# An antibody Fv against an Fe-S oxidoreductase

Our target is an Fe-S oxidoreductase from the Terrabacteria group, possibly a single domain of it: MATDGSPSADRPGRYAGGIVRRASRLGWLRVVLLHPVIARPGFWFATACGWAWGAVLGRFRLRRAGRLVVASGLPKWAYGQGGTTIGAVYLTTDNAGPSVLEHEAVHAAQWKKYGLAFIPLYLDAGQDARHNRFEIEAGLAKGGYGR

Our starting binder is an antibody Fv: VH: EVQLQQSGAELVKPGASVKLSCTASGFDLDDYYIHWVKQRPEQGLEWIGRIFSWFEFLKYDPKFQGKATITADTSSNTAYLQLSSLTSEDTAVYYCARGYLMDYWGQGTTLTVSS VL: DIVLTQSQKFMSTSVGDRVSVTCKASQNIYYYVAWYQQKPGQSPKALIYSASLRYSGVPDRFTGSGSGTDFTLTISNVQSEDLAEYFCQQNDGYPYTFGGGTKLEIK

Structure prediction before any mutation:
Amino acid sequence: MATDGSPSADRPGRYAGGIVRRASRLGWLRVVLLHPVIARPGFWFATACGWAWGAVLGRFRLRRAGRLVVASGLPKWAYGQGGTTIGAVYLTTDNAGPSVLEHEAVHAAQWKKYGLAFIPLYLDAGQDARHNRFEIEAGLAKGGYGR
Amino acid sequence: EVQLQQSGAELVKPGASVKLSCTASGFDLDDYYIHWVKQRPEQGLEWIGRIFSWFEFLKYDPKFQGKATITADTSSNTAYLQLSSLTSEDTAVYYCARGYLMDYWGQGTTLTVSS
Amino acid sequence: DIVLTQSQKFMSTSVGDRVSVTCKASQNIYYYVAWYQQKPGQSPKALIYSASLRYSGVPDRFTGSGSGTDFTLTISNVQSEDLAEYFCQQNDGYPYTFGGGTKLEIK
Repeated sequence: MATDGSPSADRPGRYAGGIVRRASRLGWLRVVLLHPVIARPGFWFATACGWAWGAVLGRFRLRRAGRLVVASGLPKWAYGQGGTTIGAVYLTTDNAGPSVLEHEAVHAAQWKKYGLAFIPLYLDAGQDARHNRFEIEAGLAKGGYGR
Repeated sequence: EVQLQQSGAELVKPGASVKLSCTASGFDLDDYYIHWVKQRPEQGLEWIGRIFSWFEFLKYDPKFQGKATITADTSSNTAYLQLSSLTSEDTAVYYCARGYLMDYWGQGTTLTVSS
Repeated sequence: DIVLTQSQKFMSTSVGDRVSVTCKASQNIYYYVAWYQQKPGQSPKALIYSASLRYSGVPDRFTGSGSGTDFTLTISNVQSEDLAEYFCQQNDGYPYTFGGGTKLEIK
């Protein structure tokens, strides 16, 4: 998600995280929310939001790295020196080197796989990136964690 | 269940080319990096390269550029490793592996290059 | 290229013993090390990532430690099924590289 050690600073999970995390642990809710009929539209919705948000805040400085859309030039108050991936869109001020894009591509694939449920699943996996399974899957070295 | 099923053993002559396959089941190939790794008894394990087909990211060890070509076909959920201008040094077992951390491996394909 | 050296090519031990497999990197790779087990005739199986974290399903007797340049895989209470070759692997920089392997024999 984020590459600066703040994995979801722009998410509302802090205030509702406990309730959302408990709901995401219910087995039948997980089956429903992770079904492709729900996950895939959620992914494209998130991608549209990320595209629109990144276009506005990055003053339309959009480019492609494969099928990953990179919105650069965002103000530092949004994500600091790092960035975040929303759907297939990676939003950043200026942190878009090849290593970071390789990491964020895995996050885009996680969005594609889990849809909007990725948010509560990510929060449930914990705030420490070194122990968060989604950050480990994306490559801690490529995300700059622990340097 | 997650499986990476690799193609069968190959016996080929020097100078030829071969294309090895790695078919994913239980997951979408597009969701993961797929790596290729070469294993020789006295040389150990050597990373050849990897592909993330949905994002079109491809990376090779420089030692294998020109020798190896990694591709993927998402419609068949299959990754490929093509090796050209084969020599006896290419005799090895070749593995595909899933994920950034290579957490799951195929069964391996034995390639023998012999006159 | 980052070179990983496993100085012990062969180790022999008995069931119930404790063994340590070492891996030394040619430069600081922080904690970006994984350990793999390869039993005879099989493909590698992932055991440890990030120097010390076990994959799900890996017995507690496998522990990883170390950081920087010196890494250790420790197998406590060795079992007969632990007969295998053990490799370290770095994922700090391209190309990814593996140690030369340590073959563990059970006498």

Binder residues carry H: for the heavy chain or L: for the light chain, and unprefixed residues belong to the target. Numbering is sequential along each chain and follows no antibody scheme. Every structure and outcome here is a computed prediction, untested by experiment.

Let's look at the site. CDR-H1 and CDR-H2 lie along a helix running from L101 to K113, where the small side chains of A105, V106 and A109 sit between an acid, E102, and two lysines, K112 and K113. CDR-H2 also reaches R67 in a nearby loop. CDR-H3 and the light chain cover a second patch, from R130 through I136 and K142 to R147.

Each candidate is built on the best design so far, the template, and compared with it.

## Aromatic contacts on both patches

H:W54->F + L:Y31->F: a much worse binder, by prediction. In the template, H:W54 rests against R67 and K112 and makes a backbone hydrogen bond to R67, while L:Y31 hydrogen-bonds to R130 and the Y145 backbone. The substitutions shrink one ring and take the hydroxyl from the other. The model cannot place this candidate reliably, so we have no new contacts to read, and the starting design remains the template.

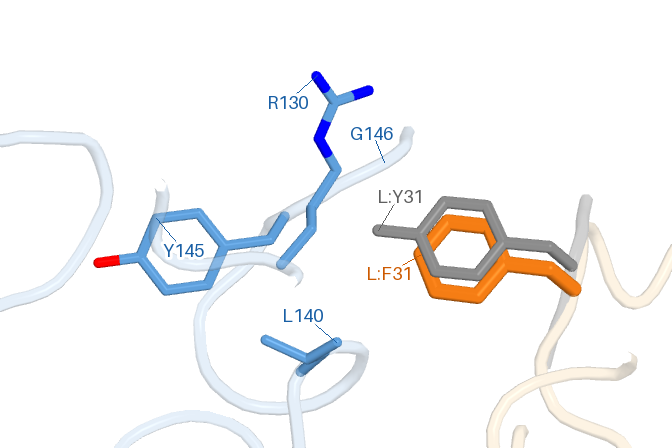
L:Y31->F near R130, L140, Y145 and G146, with the old side chain gray, the new one orange and target residues blue. In every panel, a dashed line is a polar contact in that particular model; the text goes by what most predictions agree on, which may be fewer bonds.

For the L:Y30->H + L:Y96->F variant, binding to the target probably persists about unchanged. Histidine lies against R147 as the tyrosine did, suggesting that a smaller ring can serve here. In CDR-L3, position 96 gives up only a glancing contact with K142. We keep the template.

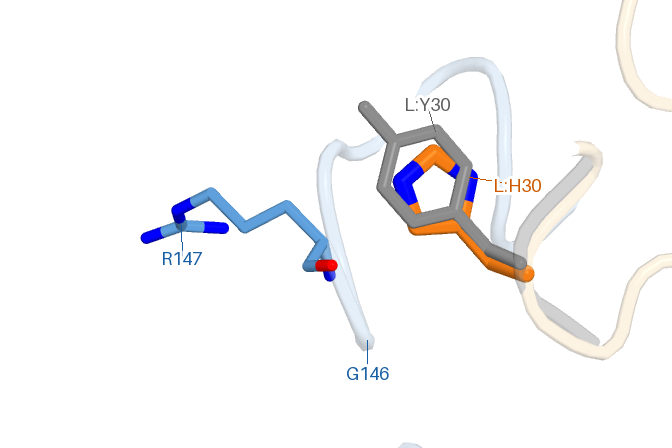
L:Y30->H with G146 and R147.

For L:Y49->R + L:Y94->W, predicted binding is roughly steady. Arginine at framework position 49 keeps the contact with I136. Tryptophan in CDR-L3 stays against K142 but loses the tyrosine's hydrogen bond to E102. Meanwhile H:K59 forms a salt bridge with E102, which may compensate. Neither substitution is carried forward.

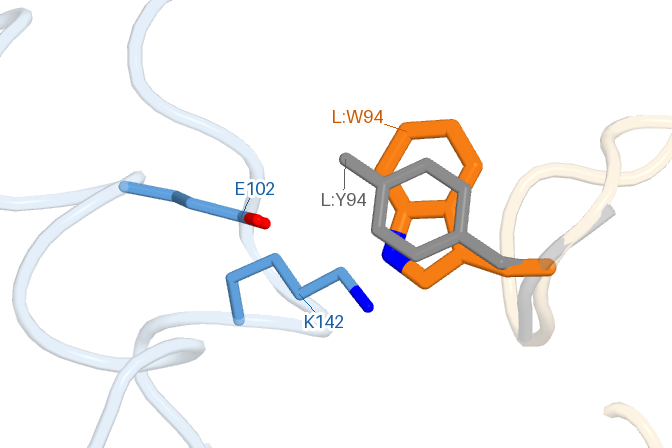
L:Y94->W with E102 and K142.

With H:Y33->N + L:D92->F, the binder is expected to bind about as tightly. The short asparagine loses the hydrogen bond to the E102 backbone and only grazes V106. Phenylalanine cannot keep the salt bridge to R147. L:Y32 trades its hydrogen bond to the Y145 backbone for bonds to the backbones of A141 and G146, perhaps offsetting those losses. The template stands.

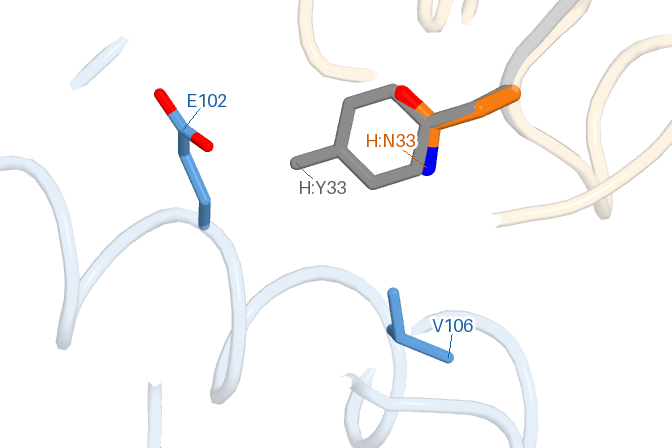
H:Y33->N with E102 and V106.

## CDR-H1 and the light-chain rim

According to the structural model, H:Y32->I + H:F52->W leaves binding essentially unaffected. Isoleucine has no hydroxyl to offer K113, and that contact goes. Tryptophan covers the same A105, V106 and A109 as phenylalanine did. The binder shifts, so that H:Y33 loses its hold while H:Y100 picks up V106, E137 and L140. This looks like an even exchange, and we stay with the template.

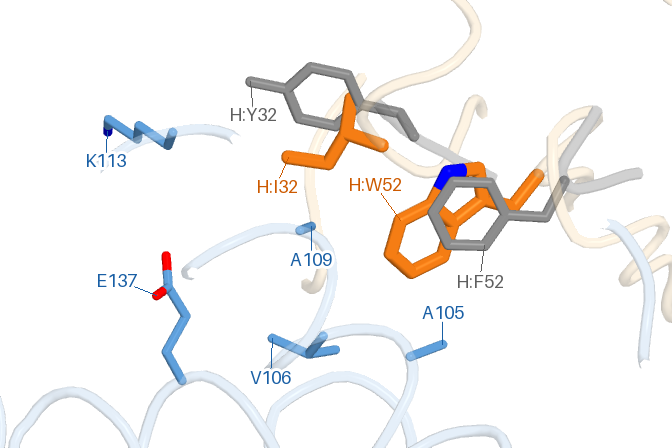
H:Y32->I + H:F52->W with A105, V106, A109, K113 and E137.

Predicted affinity after L:Y30->D + L:Y49->F: sharply reduced. The original tyrosines touch R147 and I136, respectively. You might expect aspartate to suit an arginine, but it also removes the flat surface that both tyrosine and histidine supply. That is only a possibility, since no dependable bound structure emerges and the two substitutions cannot be separated. Both are dropped.

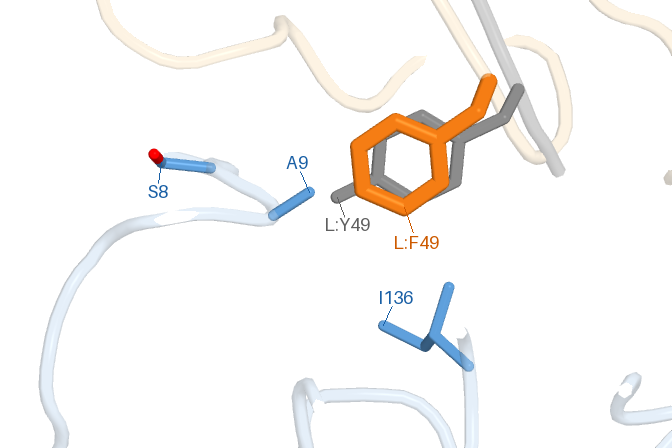
L:Y49->F with S8, A9 and I136.

L:L53->V + L:D92->G: no appreciable change in predicted binding. The shorter valine in CDR-L2 loses H131, and glycine gives up the R147 salt bridge, while L:Y94 gains a hydrogen bond to K142. We have now removed that bridge twice without a net cost, so it seems dispensable. The template is unchanged.

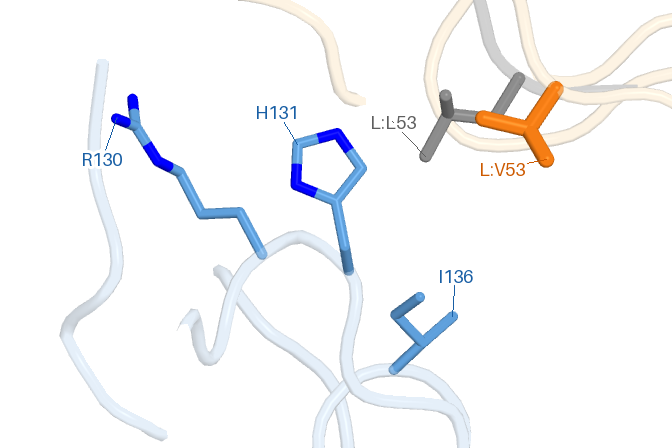
L:L53->V with R130, H131 and I136.

For the H:D30->E + H:D31->S variant, binding probably deteriorates. Serine gives up the salt bridge from position 31 to K112 and merely brushes A109. The longer glutamate next door takes over the bridge. Moving the acid along CDR-H1 may be a poor replacement, although the loss of the L:L53 contact with H131 could also matter. We set this candidate aside.

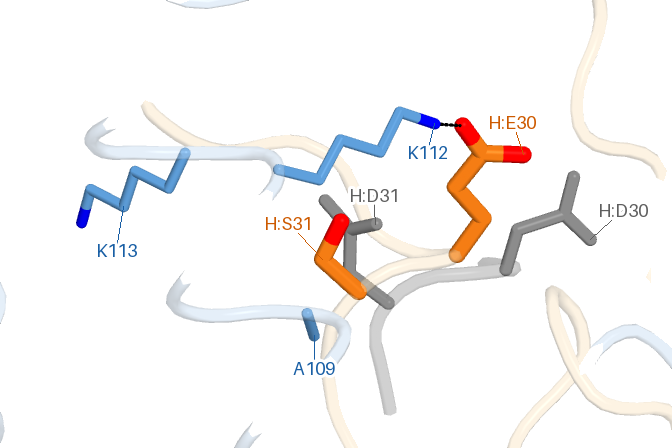
H:D30->E + H:D31->S with A109, K112 and K113.

## Around R67 and K142

For H:W54->F + L:Y49->T, predicted binding is higher. Phenylalanine touches R67 and K112 only lightly, and H:E56 now forms a salt bridge with R67. Threonine leaves I136 and meets P7, near the target's N-terminus. Smaller side chains may allow these new contacts, though we cannot divide the credit. H:W54->F also appeared in our first candidate, so its context evidently matters. This pair gives us a new template.

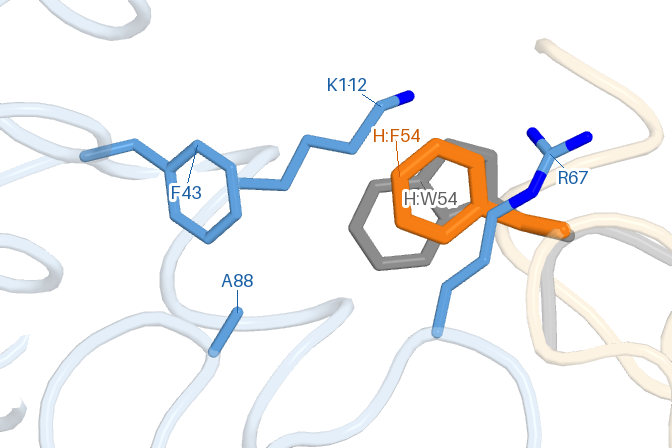
H:W54->F with F43, R67, A88 and K112.

With H:Y100->R + L:Y32->V, the binder is expected to bind far less tightly. In CDR-H3, the tyrosine ring lay along A138, G139 and K142. Arginine instead bridges to E102 and hydrogen-bonds to the A138 backbone. Valine loses everything L:Y32 had: contacts with L140, A141 and R147, and the hydrogen bond to the Y145 backbone. The binder shifts and sheds further contacts. Apparently the new polar bonds cannot make up for two lost rings, and we keep the template.

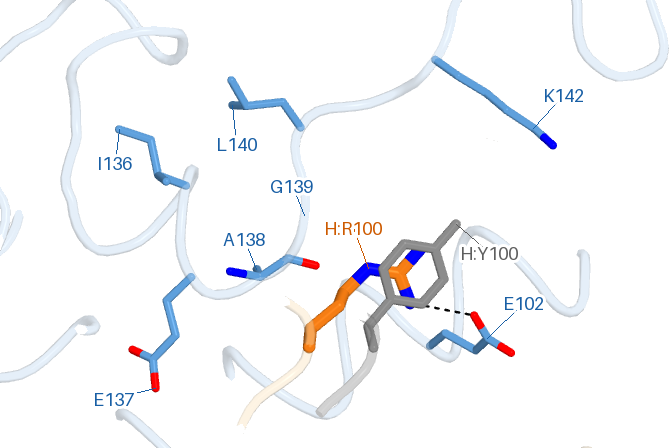
H:Y100->R with E102, K142 and residues I136 through L140.

According to the structural model, L:Y31->F + L:Y94->E increases binding to the target. Phenylalanine loses both of the tyrosine's hydrogen bonds but retains its contacts with R130, L140 and G146, so the ring seems sufficient in this setting. Glutamate replaces a ring contact with K142 by a salt bridge, a plausible source of the gain despite the like charge of nearby E102. This becomes the template. Notice that it holds both substitutions from our first candidate, now with different neighbours.

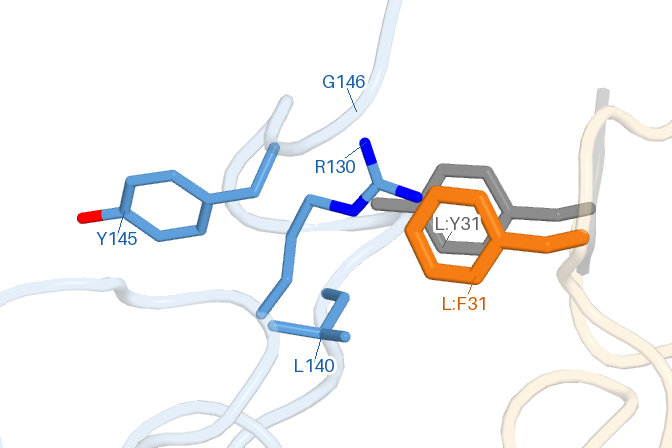
L:Y31->F with R130, L140, Y145 and G146.

## The heavy-chain loops and their light-chain partners

Predicted affinity after H:L101->Y + L:S52->I: greatly reduced. Leucine in CDR-H3 sits against I136 and E137. Tyrosine keeps I136, reaches G139 and hydrogen-bonds to the L140 backbone, but it loses E137, and H:Y100 loses A138. L:52 has no lasting target contact either way. The larger ring may crowd the loop, but the contacts hardly explain so large a drop. We discard both substitutions.

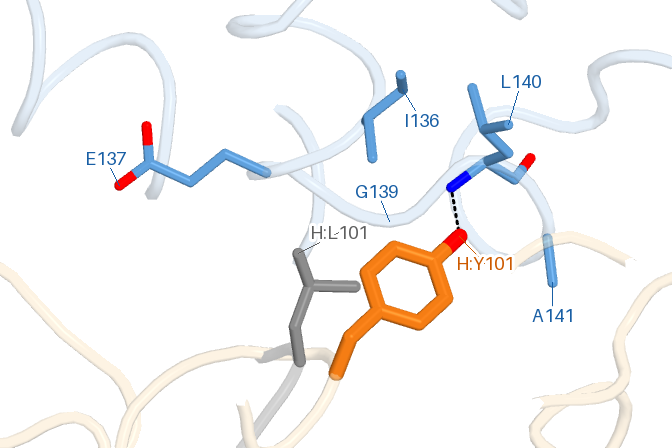
H:L101->Y with I136, E137, G139, L140 and A141.

H:D31->W + H:E56->N: a far worse binder in the model. Two salt bridges disappear together, to K112 and to R67. Tryptophan does lie against A109 and K112, but asparagine finds no regular partner, the binder moves, and H:Y32 loses its hydrogen bond to K113. This basic edge seems to prefer acids, and the template keeps them.

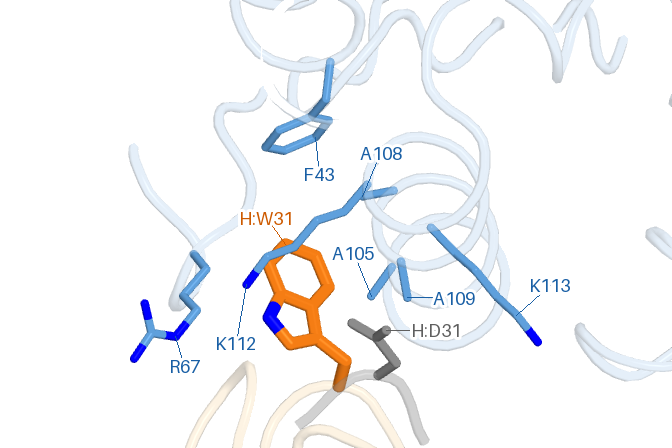
H:D31->W with F43, R67, A105, A108, A109, K112 and K113.

For the L:Y32->L + L:L53->Y variant, binding probably deteriorates severely. Leucine at position 32 retains only A141, losing L140 and the hydrogen bond to the Y145 backbone. Tyrosine at 53 firms up a faint contact with I136. Both candidates with an aliphatic residue at L:32 fare badly, which points to that tyrosine, although neither isolates it. The template stays.

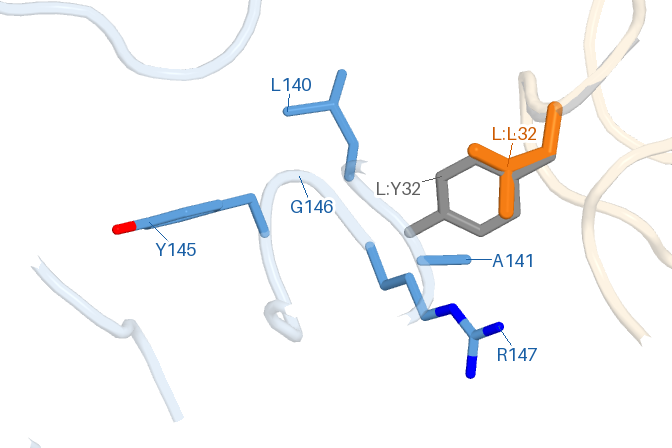
L:Y32->L with L140, A141, Y145, G146 and R147.

For H:R50->E + H:F57->L, predicted binding is higher. That may surprise you, because this CDR-H2 pair replaces a salt bridge to E102 with a like charge, and leucine keeps E102 while losing A65 and A105. However, the arginine was also uncomfortably close to K142. With it gone, the binder shifts, H:D31 settles against A109 and K112, and H:Y33 hydrogen-bonds to the E102 side chain instead of its backbone. Relieved repulsion and a different fit may contribute, though the contacts do not settle it. We adopt both substitutions.

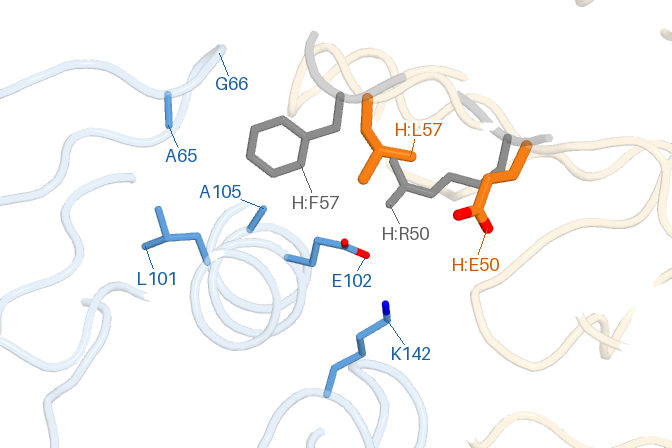
H:R50->E + H:F57->L with A65, G66, L101, E102, A105 and K142.

## The whole interface

That last template is our best design overall. It carries H:R50->E + H:W54->F + H:F57->L + L:Y31->F + L:Y49->T + L:Y94->E, and it is predicted to bind far better than the start, with a confidently modelled interface.

Its sequence is: VH: EVQLQQSGAELVKPGASVKLSCTASGFDLDDYYIHWVKQRPEQGLEWIGEIFSFFELLKYDPKFQGKATITADTSSNTAYLQLSSLTSEDTAVYYCARGYLMDYWGQGTTLTVSS VL: DIVLTQSQKFMSTSVGDRVSVTCKASQNIYFYVAWYQQKPGQSPKALITSASLRYSGVPDRFTGSGSGTDFTLTISNVQSEDLAEYFCQQNDGEPYTFGGGTKLEIK

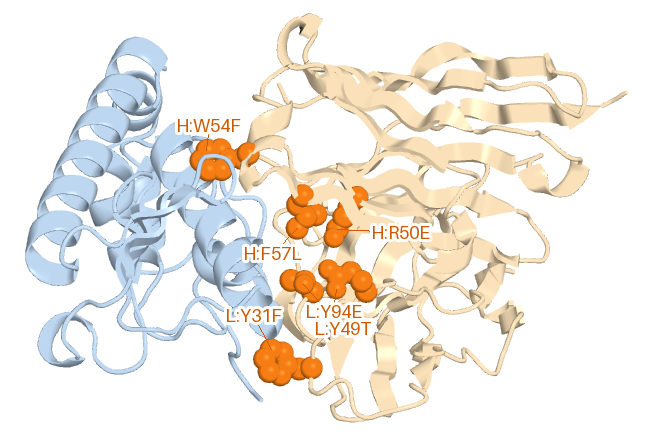
The final complex, with the target pale blue, the binder pale orange and the side chains that differ from the start as orange spheres.

So what does this target want? Remembering that every substitution came with a partner, the predictions favor acids facing its lysines: H:D31 at K112, joined in the final model by H:D28, and L:E94 at K142. They favor aromatic cover over the first helix from H:F52, H:F54 and H:F55, with a smaller leucine at H:57. Around E102, they accept glutamate at H:50 while H:Y33 and H:K59 supply the polar partners.

On the second patch, the predictions favor H:Y100 against G139 and K142, leucine at H:101 against I136, and especially L:Y32, with its ring on L140 and A141 and its hydrogen bond to the Y145 backbone. Rings suit L:30 and L:31, where the hydroxyl can be optional, and a small threonine suits L:49 beside P7.

They argue against aliphatic replacements for L:Y32, against stripping acids from the edge facing K112 and R67, and against trading the CDR-H3 contacts for an extra polar bond. A salt bridge alone is a poor guide, since those from L:D92 and H:R50 can both go without a net predicted cost.